The starting design was a nanobody (VHH) modelled against a largely helical surface of an XRE family transcriptional regulator from Lachnospiraceae.

Target sequence: MKNRILKIRKDNKLTQDAFAERLNLSKNFVWMLEKGERIASDRTIADICREFSVNERWIRTGEGEMYKEIEDEVAEVVSELLEESNPFYDLIIGIMETYQGLDSKSQELLKNSAQRLLDNLKKRD

Starting nanobody: EVQLVESGGGLVQAGGSLRLFCAASGFTFSDSIMAWLRQAPGKRREWVALITSSGKTLYADSVKDRFTISRDNAKNTVSLQMNSLKPEDTAIYFCARLFGIIFDLWGQGTQVTVSS

The predicted pose of the binder on its target:
């Protein structure tokens, strides 16, 4: 959790002072959270997630997407790929449907590759 | 066991309404991006609507303003309200889960038939 709290602050390009001010916390308390000297309460976690639009499951466990808006961006990309005017529509939908015909080992490989591609795209801004 | 089961299909007159349901099991539904797609006889499968875990909705142009996707995370269901139905809406409707950019889970489909 401490590393994910630090990541939220760094991603938002905030000093510990500025981060604390947004959350109505002291700078020292933010420092303790990031060092692991203190564990964030459920209330503090909820305040962080509300202020920065972070998924609570992600901040607690590291699973899923960090930001709620990233899922929205993925959905927008997929909707654009699936426009009927797209000259590659049949190829794109055929790839998505082919997944169902693969064995479980190939399915897992494709899901992992798709996730890695998505992670790389998110790094590019 | 991971699965999606569609229901609510049937025969309806043009201009009528139907509501489709999709029951999900075996995965964390509240974190999933869910979709409806359809396939008419002799045509390719096309997307209809998407809904994200945050509740953002997206629609194909052909159904915009007529169809509404929604989700109920307490019941693990996604639904599609279809209004002002046209004969060209006749298709098998599929519920699907989006994982990354791949639809990795599909239901068996439910038939919707719109007569004039």
């Amino acid at each position: 959790m401490k590393n994910r709290i630090l990541k939220i602050r760094k991603d938002n390009k905030l000093t510990q002072d500025a981060f604390a001010e947004r959350l109505n916390l002291s700078k020292n308390f933010v420092w303790m959270l990031e060092k692991g000297e203190r564990i964030a309460s459920d209330r503090t976690i909820a305040d962080i997630c509300r202020e920065f639009s972070v998924n609570e499951r992600w901040i607690r466990t590291g699973e899923g997407e960090m930001y709620k808006e990233i899922e929205d961006e993925v959905a927008e990309v997929v909707s654009e790929l699936l426009e009927e005017s797209n000259p590659f529509y049949d190829l794109i939908i055929g790839i998505m449907e082919t997944y169902q015909g693969l064995d479980s080992k190939s399915q897992e490989l494709l899901k992992n590759s798709a996730q890695r591609l998505l992670d790389n795209l998110k790094k590019r801004d | 066991e991971v699965q999606l089961v569609e229901s609510g299909g049937g025969l309806v007159q043009a201009g009528g309404s139907l509501r489709l349901f999709c029951a999900a099991s075996g995965f964390t539904f509240s974190d999933s991006i869910m979709a409806w797609l359809r396939q008419a006889p002799g045509k390719r499968r096309e997307w209809v609507a998407l809904i994200t875990s945050s509740g953002k909705t997206l629609y194909a142009d052909s159904v915009k303003d007529r169809f509404t996707i929604s989700r109920d995370n307490a019941k693990n269901t996604v639904s599609l309200q279809m209004n002002s139905l046209k004969p060209e809406d006749t298709a098998i409707y599929f519920c699907a889960r989006l994982f990354g950019i791949i639809f990795d889970l599909w239901g068996q489909g439910t038939q919707v038939t719109v007569s004039s």

Every structure and effect on binding described here came from computation, not from experiment. Residues are numbered sequentially along each chain, without an antibody numbering scheme.

The binder's CDR1 lay against target Arg57 and Glu71, while CDR2 followed the helix from Glu71 to Glu76. CDR3 covered a hydrophobic patch including target Val78, Leu82, Met96 and Ala114, and framework residues reached target Ser79, Tyr89 and Asp90. Each variant was made from, and compared with, the best design so far, called the parent.

The first variant was p.Ser32His + p.Leu58Phe + p.Asp104Glu. In the binder, Ser32 (CDR1) had no stable contact, Leu58 (CDR2) rested on target Ala75 and Glu76, and Asp104 (CDR3) touched target Tyr99 and Gln100 and formed a salt bridge with Lys111. The combination was predicted to be helpful and became the parent. His32 hydrogen-bonded to target Arg57, Phe58 extended its packing to target Ser79, and Glu104 paired with both target Arg57 and Lys111. Longer reach probably suited this surface, although this variant alone could not apportion the credit.

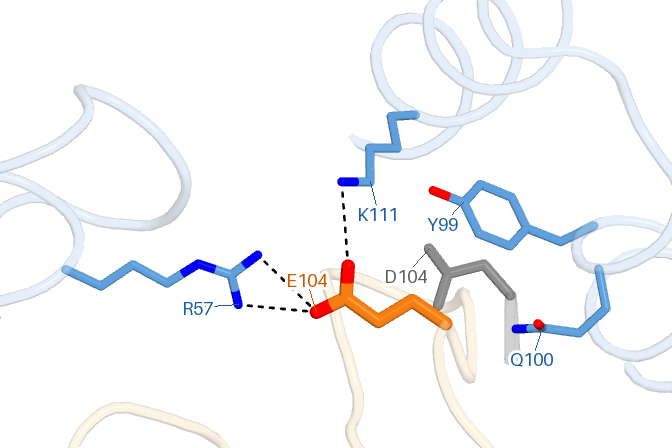
The p.Asp104Glu replacement, with the old side chain gray, the new one orange, and target Arg57, Tyr99, Gln100 and Lys111 blue. Here and below, any dashes link polar atoms that lie close in one sampled model; the discussion ignores those that don't recur across predictions.

In CDR3, p.Phe99Leu + p.Phe103Leu + p.Leu105Ile came next. Phe99 had lain against target Arg57, Glu63, Gly64 and Lys111, Phe103 against target Leu82 and Met96, and Leu105 had grazed target Gln100. The set was predicted to be harmful. No reliable pose emerged; losing two aromatic rings may have thinned the packing.

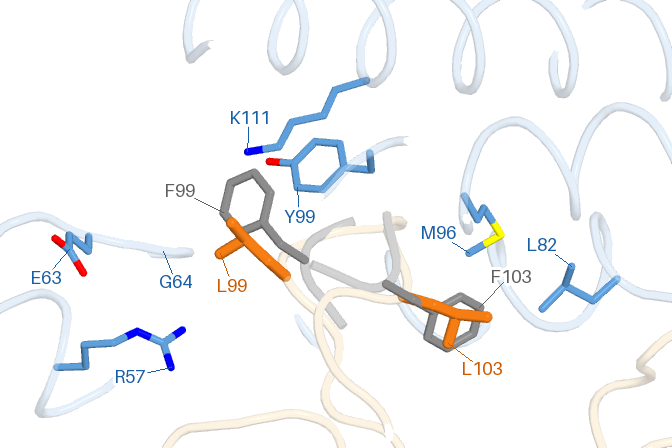
The p.Phe99Leu + p.Phe103Leu replacements among target residues including Arg57, Leu82, Met96 and Lys111.

The variant p.Thr52Tyr + p.Phe99Trp + p.Phe103Glu changed the same two phenylalanines along with CDR2 Thr52, which had hydrogen-bonded to target Asp72. It was predicted to be very harmful, and the binder could not be placed with confidence. A carboxylate facing target Leu82 and Met96 was a plausible cause, but either enlarged side chain could have contributed.

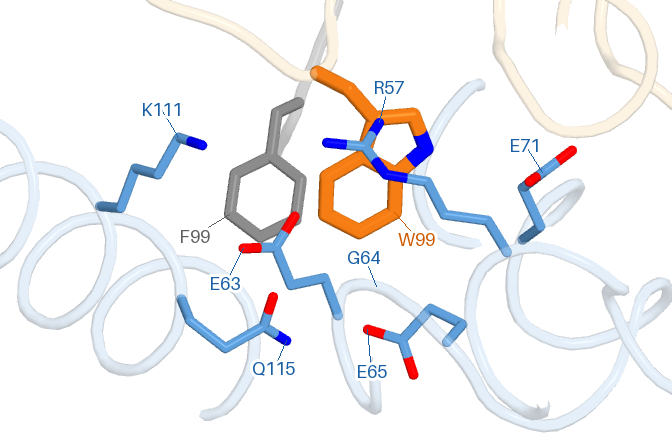
The p.Phe99Trp replacement, overlaid on the parent's pose, near target Arg57, Glu63, Gly64 and Lys111.

With p.Ser54Glu + p.Phe99Tyr + p.Ile102His, Phe99 changed again. CDR2 Ser54 had touched target Lys68 and hydrogen-bonded to Asp72, while CDR3 Ile102 had nestled against target Tyr99, Leu110 and Ala114. Together these were predicted to be very harmful. The pose was uncertain and the causes inseparable, though an acid near target Asp72 and a polar ring in a hydrophobic site both seemed unfavorable.

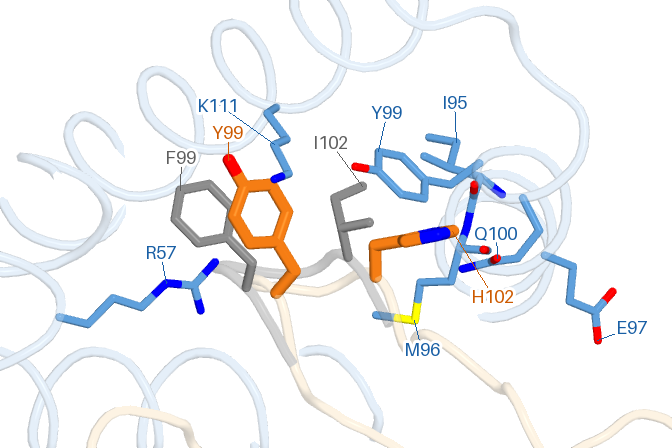
The p.Phe99Tyr + p.Ile102His replacements, overlaid on the parent's pose, with target Arg57, Met96, Tyr99 and Lys111.

The single replacement p.Ser53Arg altered a CDR2 serine that hydrogen-bonded to target Asn55 and Glu71. The predicted effect was strongly harmful. There was no dependable pose to inspect, but arginine was probably too long to reproduce those close-range bonds.

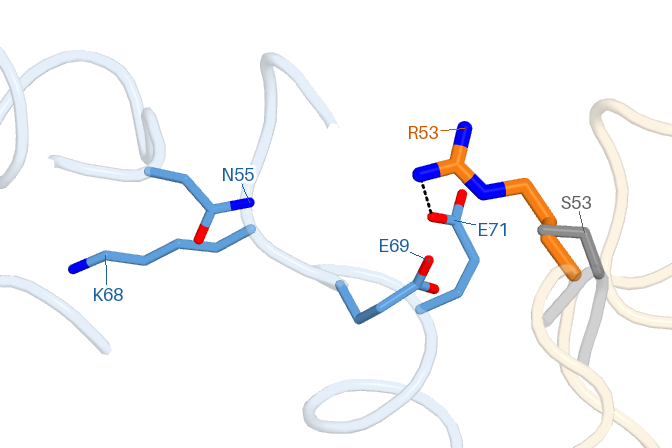
The p.Ser53Arg replacement beside target Asn55, Lys68, Glu69 and Glu71.

Next door, p.Thr52Asn put an amide in place of the threonine that packed against and hydrogen-bonded to target Asp72. This was predicted to be harmful and left the pose unresolved. Polarity alone apparently did not substitute for threonine's geometry.

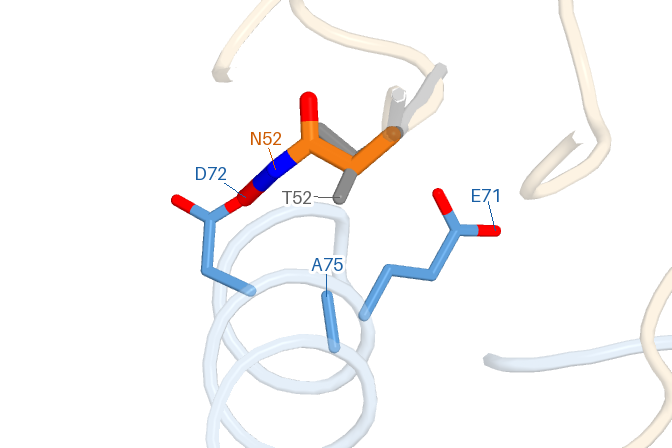
The p.Thr52Asn replacement with target Glu71, Asp72 and Ala75.

At the same position facing target Asp72, p.Thr52Ile kept threonine's branching but removed its hydroxyl. It too was predicted to be harmful, again without a trustworthy pose. Taken with the asparagine result, this suggested a need for both compactness and a hydroxyl.

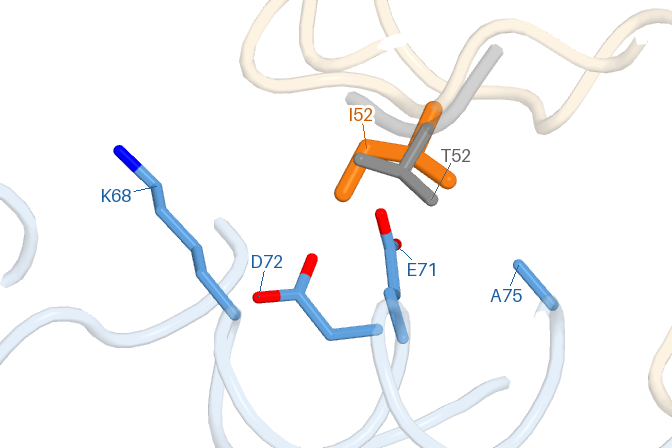
The p.Thr52Ile replacement with target Lys68, Glu71, Asp72 and Ala75.

In CDR1, p.Ile33Tyr enlarged a residue that leaned on target Glu71. The prediction was that it would be harmful. New contacts could not be assigned reliably, but the ring may have crowded the target helix.

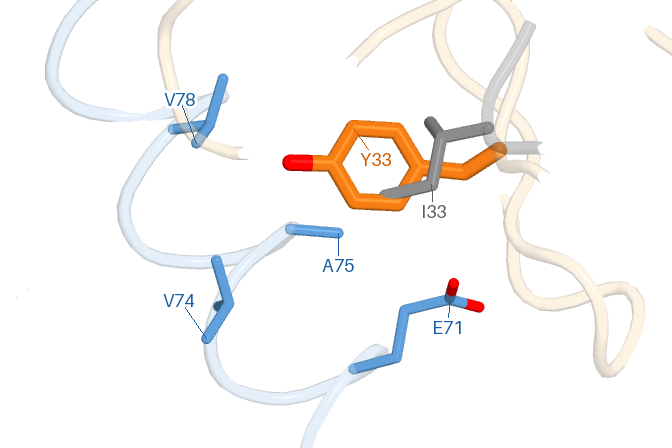
The p.Ile33Tyr replacement near target Glu71, Val74, Ala75 and Val78.

The variant p.Phe103Asn exchanged the CDR3 ring lying on target Leu82 and Met96 for a small amide. It was predicted to be severely harmful, and no convincing pose was found. A short polar group would likely cover those hydrophobic side chains poorly, consistent with the earlier variant carrying glutamate here.

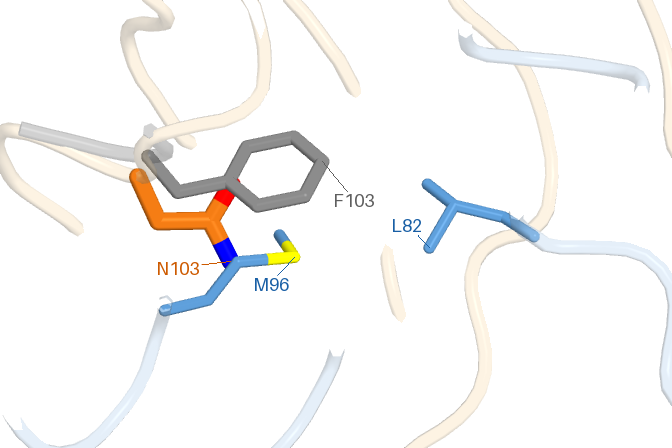
The p.Phe103Asn replacement with target Leu82 and Met96.

Back in CDR2, p.Ser53Asn modestly lengthened the serine bonded to target Asn55 and Glu71. The effect was predicted to be harmful. Asn53 only brushed those residues, and the hydrogen bonds were gone, although binder Leu50 and Leu98 gained packing elsewhere. As with arginine, the site seemed to prefer serine's small size.

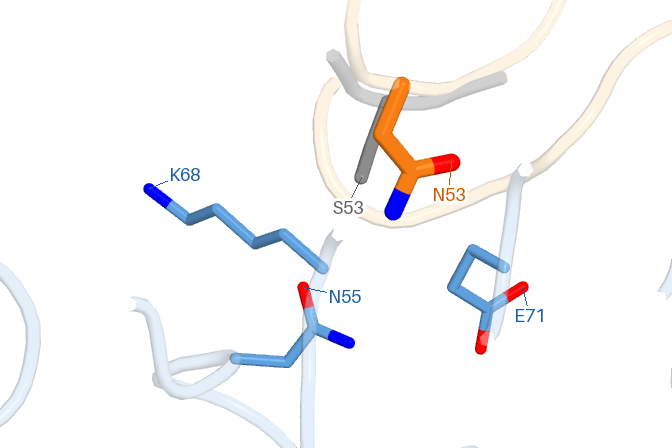
The p.Ser53Asn replacement beside target Asn55, Lys68 and Glu71.

The replacement p.Asp31Gly removed a CDR1 carboxylate that sat near target Glu56. Predicted to be helpful, it was carried into the parent. Gly31 made only glancing contact with target Asn55, Glu56, Arg57 and Glu71, and binder Ile102 picked up target Lys111. Relief of repulsion between two acids was the likeliest explanation.

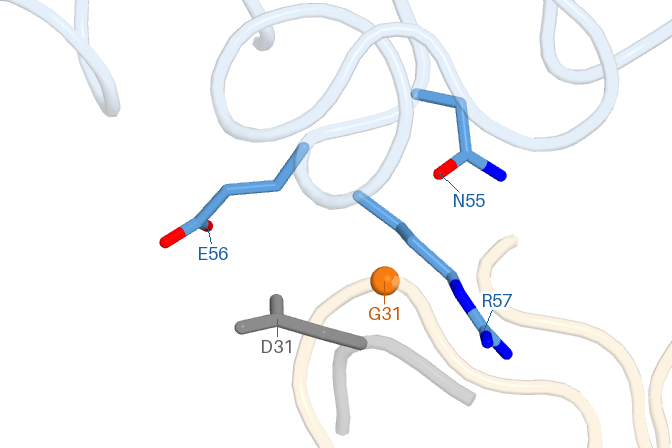
The p.Asp31Gly replacement near target Asn55, Glu56 and Arg57.

In p.Leu105Phe, a ring replaced the CDR3 leucine that skimmed target Gln100. This variant was predicted to be harmful. Phe105 packed against target Gln100 and binder Glu104 against target Lys111, so the contacts did not explain the result.

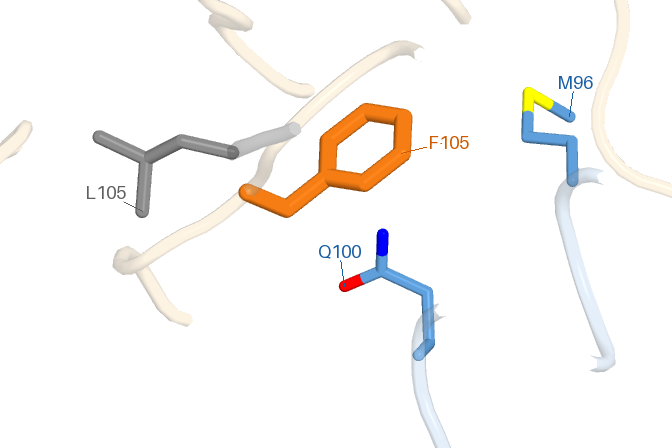
The p.Leu105Phe replacement with target Met96 and Gln100.

The variant p.Ser30Tyr changed a CDR1 serine that hydrogen-bonded to target Glu56. A harmful effect was predicted. Tyr30 kept that bond and added packing, but among several shifts elsewhere, binder Phe99 lost contact with target Arg57. The ring may have nudged the binder's seating, though the cause remained unclear.

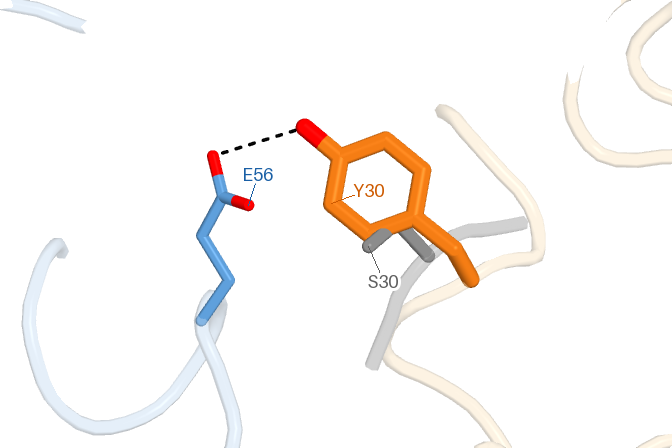
The p.Ser30Tyr replacement beside target Glu56.

With p.Phe58Leu, the CDR2 ring spanning target Ala75, Glu76 and Ser79 reverted to the starting residue. The reversion was predicted to be very harmful. Leu58 no longer reached target Ser79, and binder Phe99 lost target Arg57; a restored salt bridge from binder Lys56 to target Glu76 did not compensate. This isolated Phe58 as valuable in this parent, probably because it covered more of the helix.

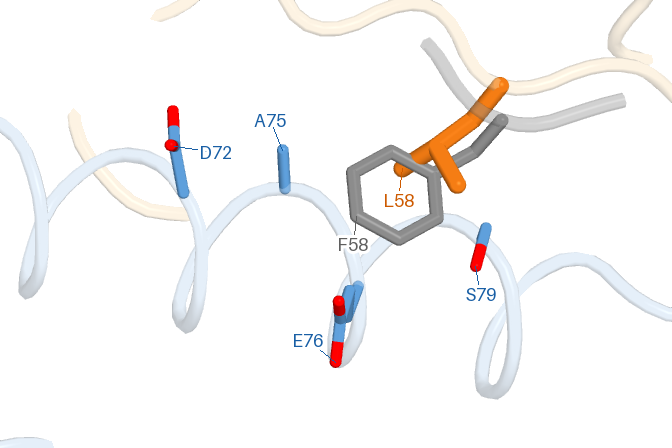
The p.Phe58Leu replacement along target Asp72, Ala75, Glu76 and Ser79.

In CDR3, p.Gly100Tyr added a side chain where glycine had scarcely touched target Val78 and Leu118. It was predicted to be helpful, and the variant became the parent. Tyr100 packed against target Gly64, Glu65, Val74, Ala114, Gln115 and Leu118, with hydrogen bonds to Glu65 and Gln115. It appeared to fill a vacant recess whose mixed hydrophobic and polar lining suited a ring bearing a hydroxyl.

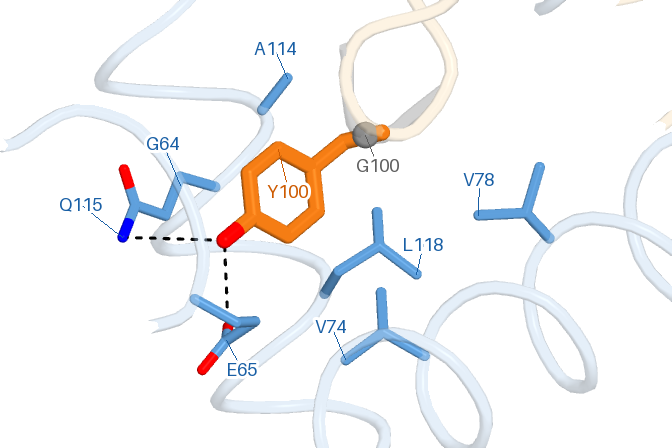
The p.Gly100Tyr replacement among target residues including Glu65, Val74, Gln115 and Leu118.

The replacement p.Phe103Leu was then made on its own. In this parent, Phe103 contacted target Leu82 and Met96 and made a backbone hydrogen bond to Gln100. Leucine was predicted to be harmful and was not kept. Only the Met96 contact survived, suggesting that the position needed the ring's span as well as its hydrophobicity.

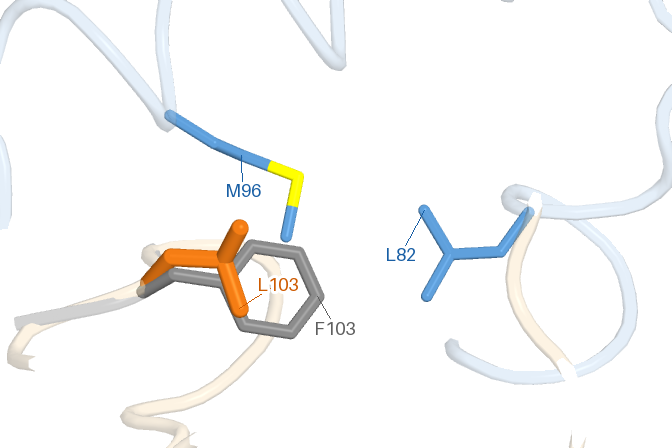
The p.Phe103Leu replacement with target Leu82 and Met96.

The best design overall carried p.Asp31Gly + p.Ser32His + p.Leu58Phe + p.Gly100Tyr + p.Asp104Glu. It was predicted to bind far better than the start, with a confidently modelled interface.

Final nanobody: EVQLVESGGGLVQAGGSLRLFCAASGFTFSGHIMAWLRQAPGKRREWVALITSSGKTFYADSVKDRFTISRDNAKNTVSLQMNSLKPEDTAIYFCARLFYIIFELWGQGTQVTVSS

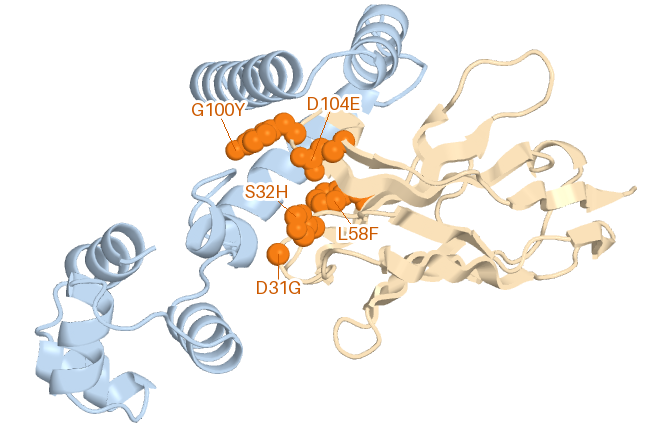
The whole final complex, with the target pale blue, the binder pale orange and side chains differing from the start as orange spheres.

The predictions favored a binder with broad aromatic coverage: Phe103 across target Leu82 and Met96, Phe58 along target Ala75 to Ser79, and Tyr100 between target Glu65 and Leu118. They also favored small hydroxyl side chains at binder positions 52 and 53, bonded to target Asp72, Glu71 and Asn55, and glycine over aspartate at binder position 31, near target Glu56. Binder His32 and Glu104 engaged target Arg57, and binder Phe99 and Ile102 supplied packing, but none of these four was tested alone. The changes to avoid, by these predictions, were smaller or polar residues at binder position 103, leucine at 58, and added bulk at 30, 33, 52, 53 or 105, even where it brought new contacts.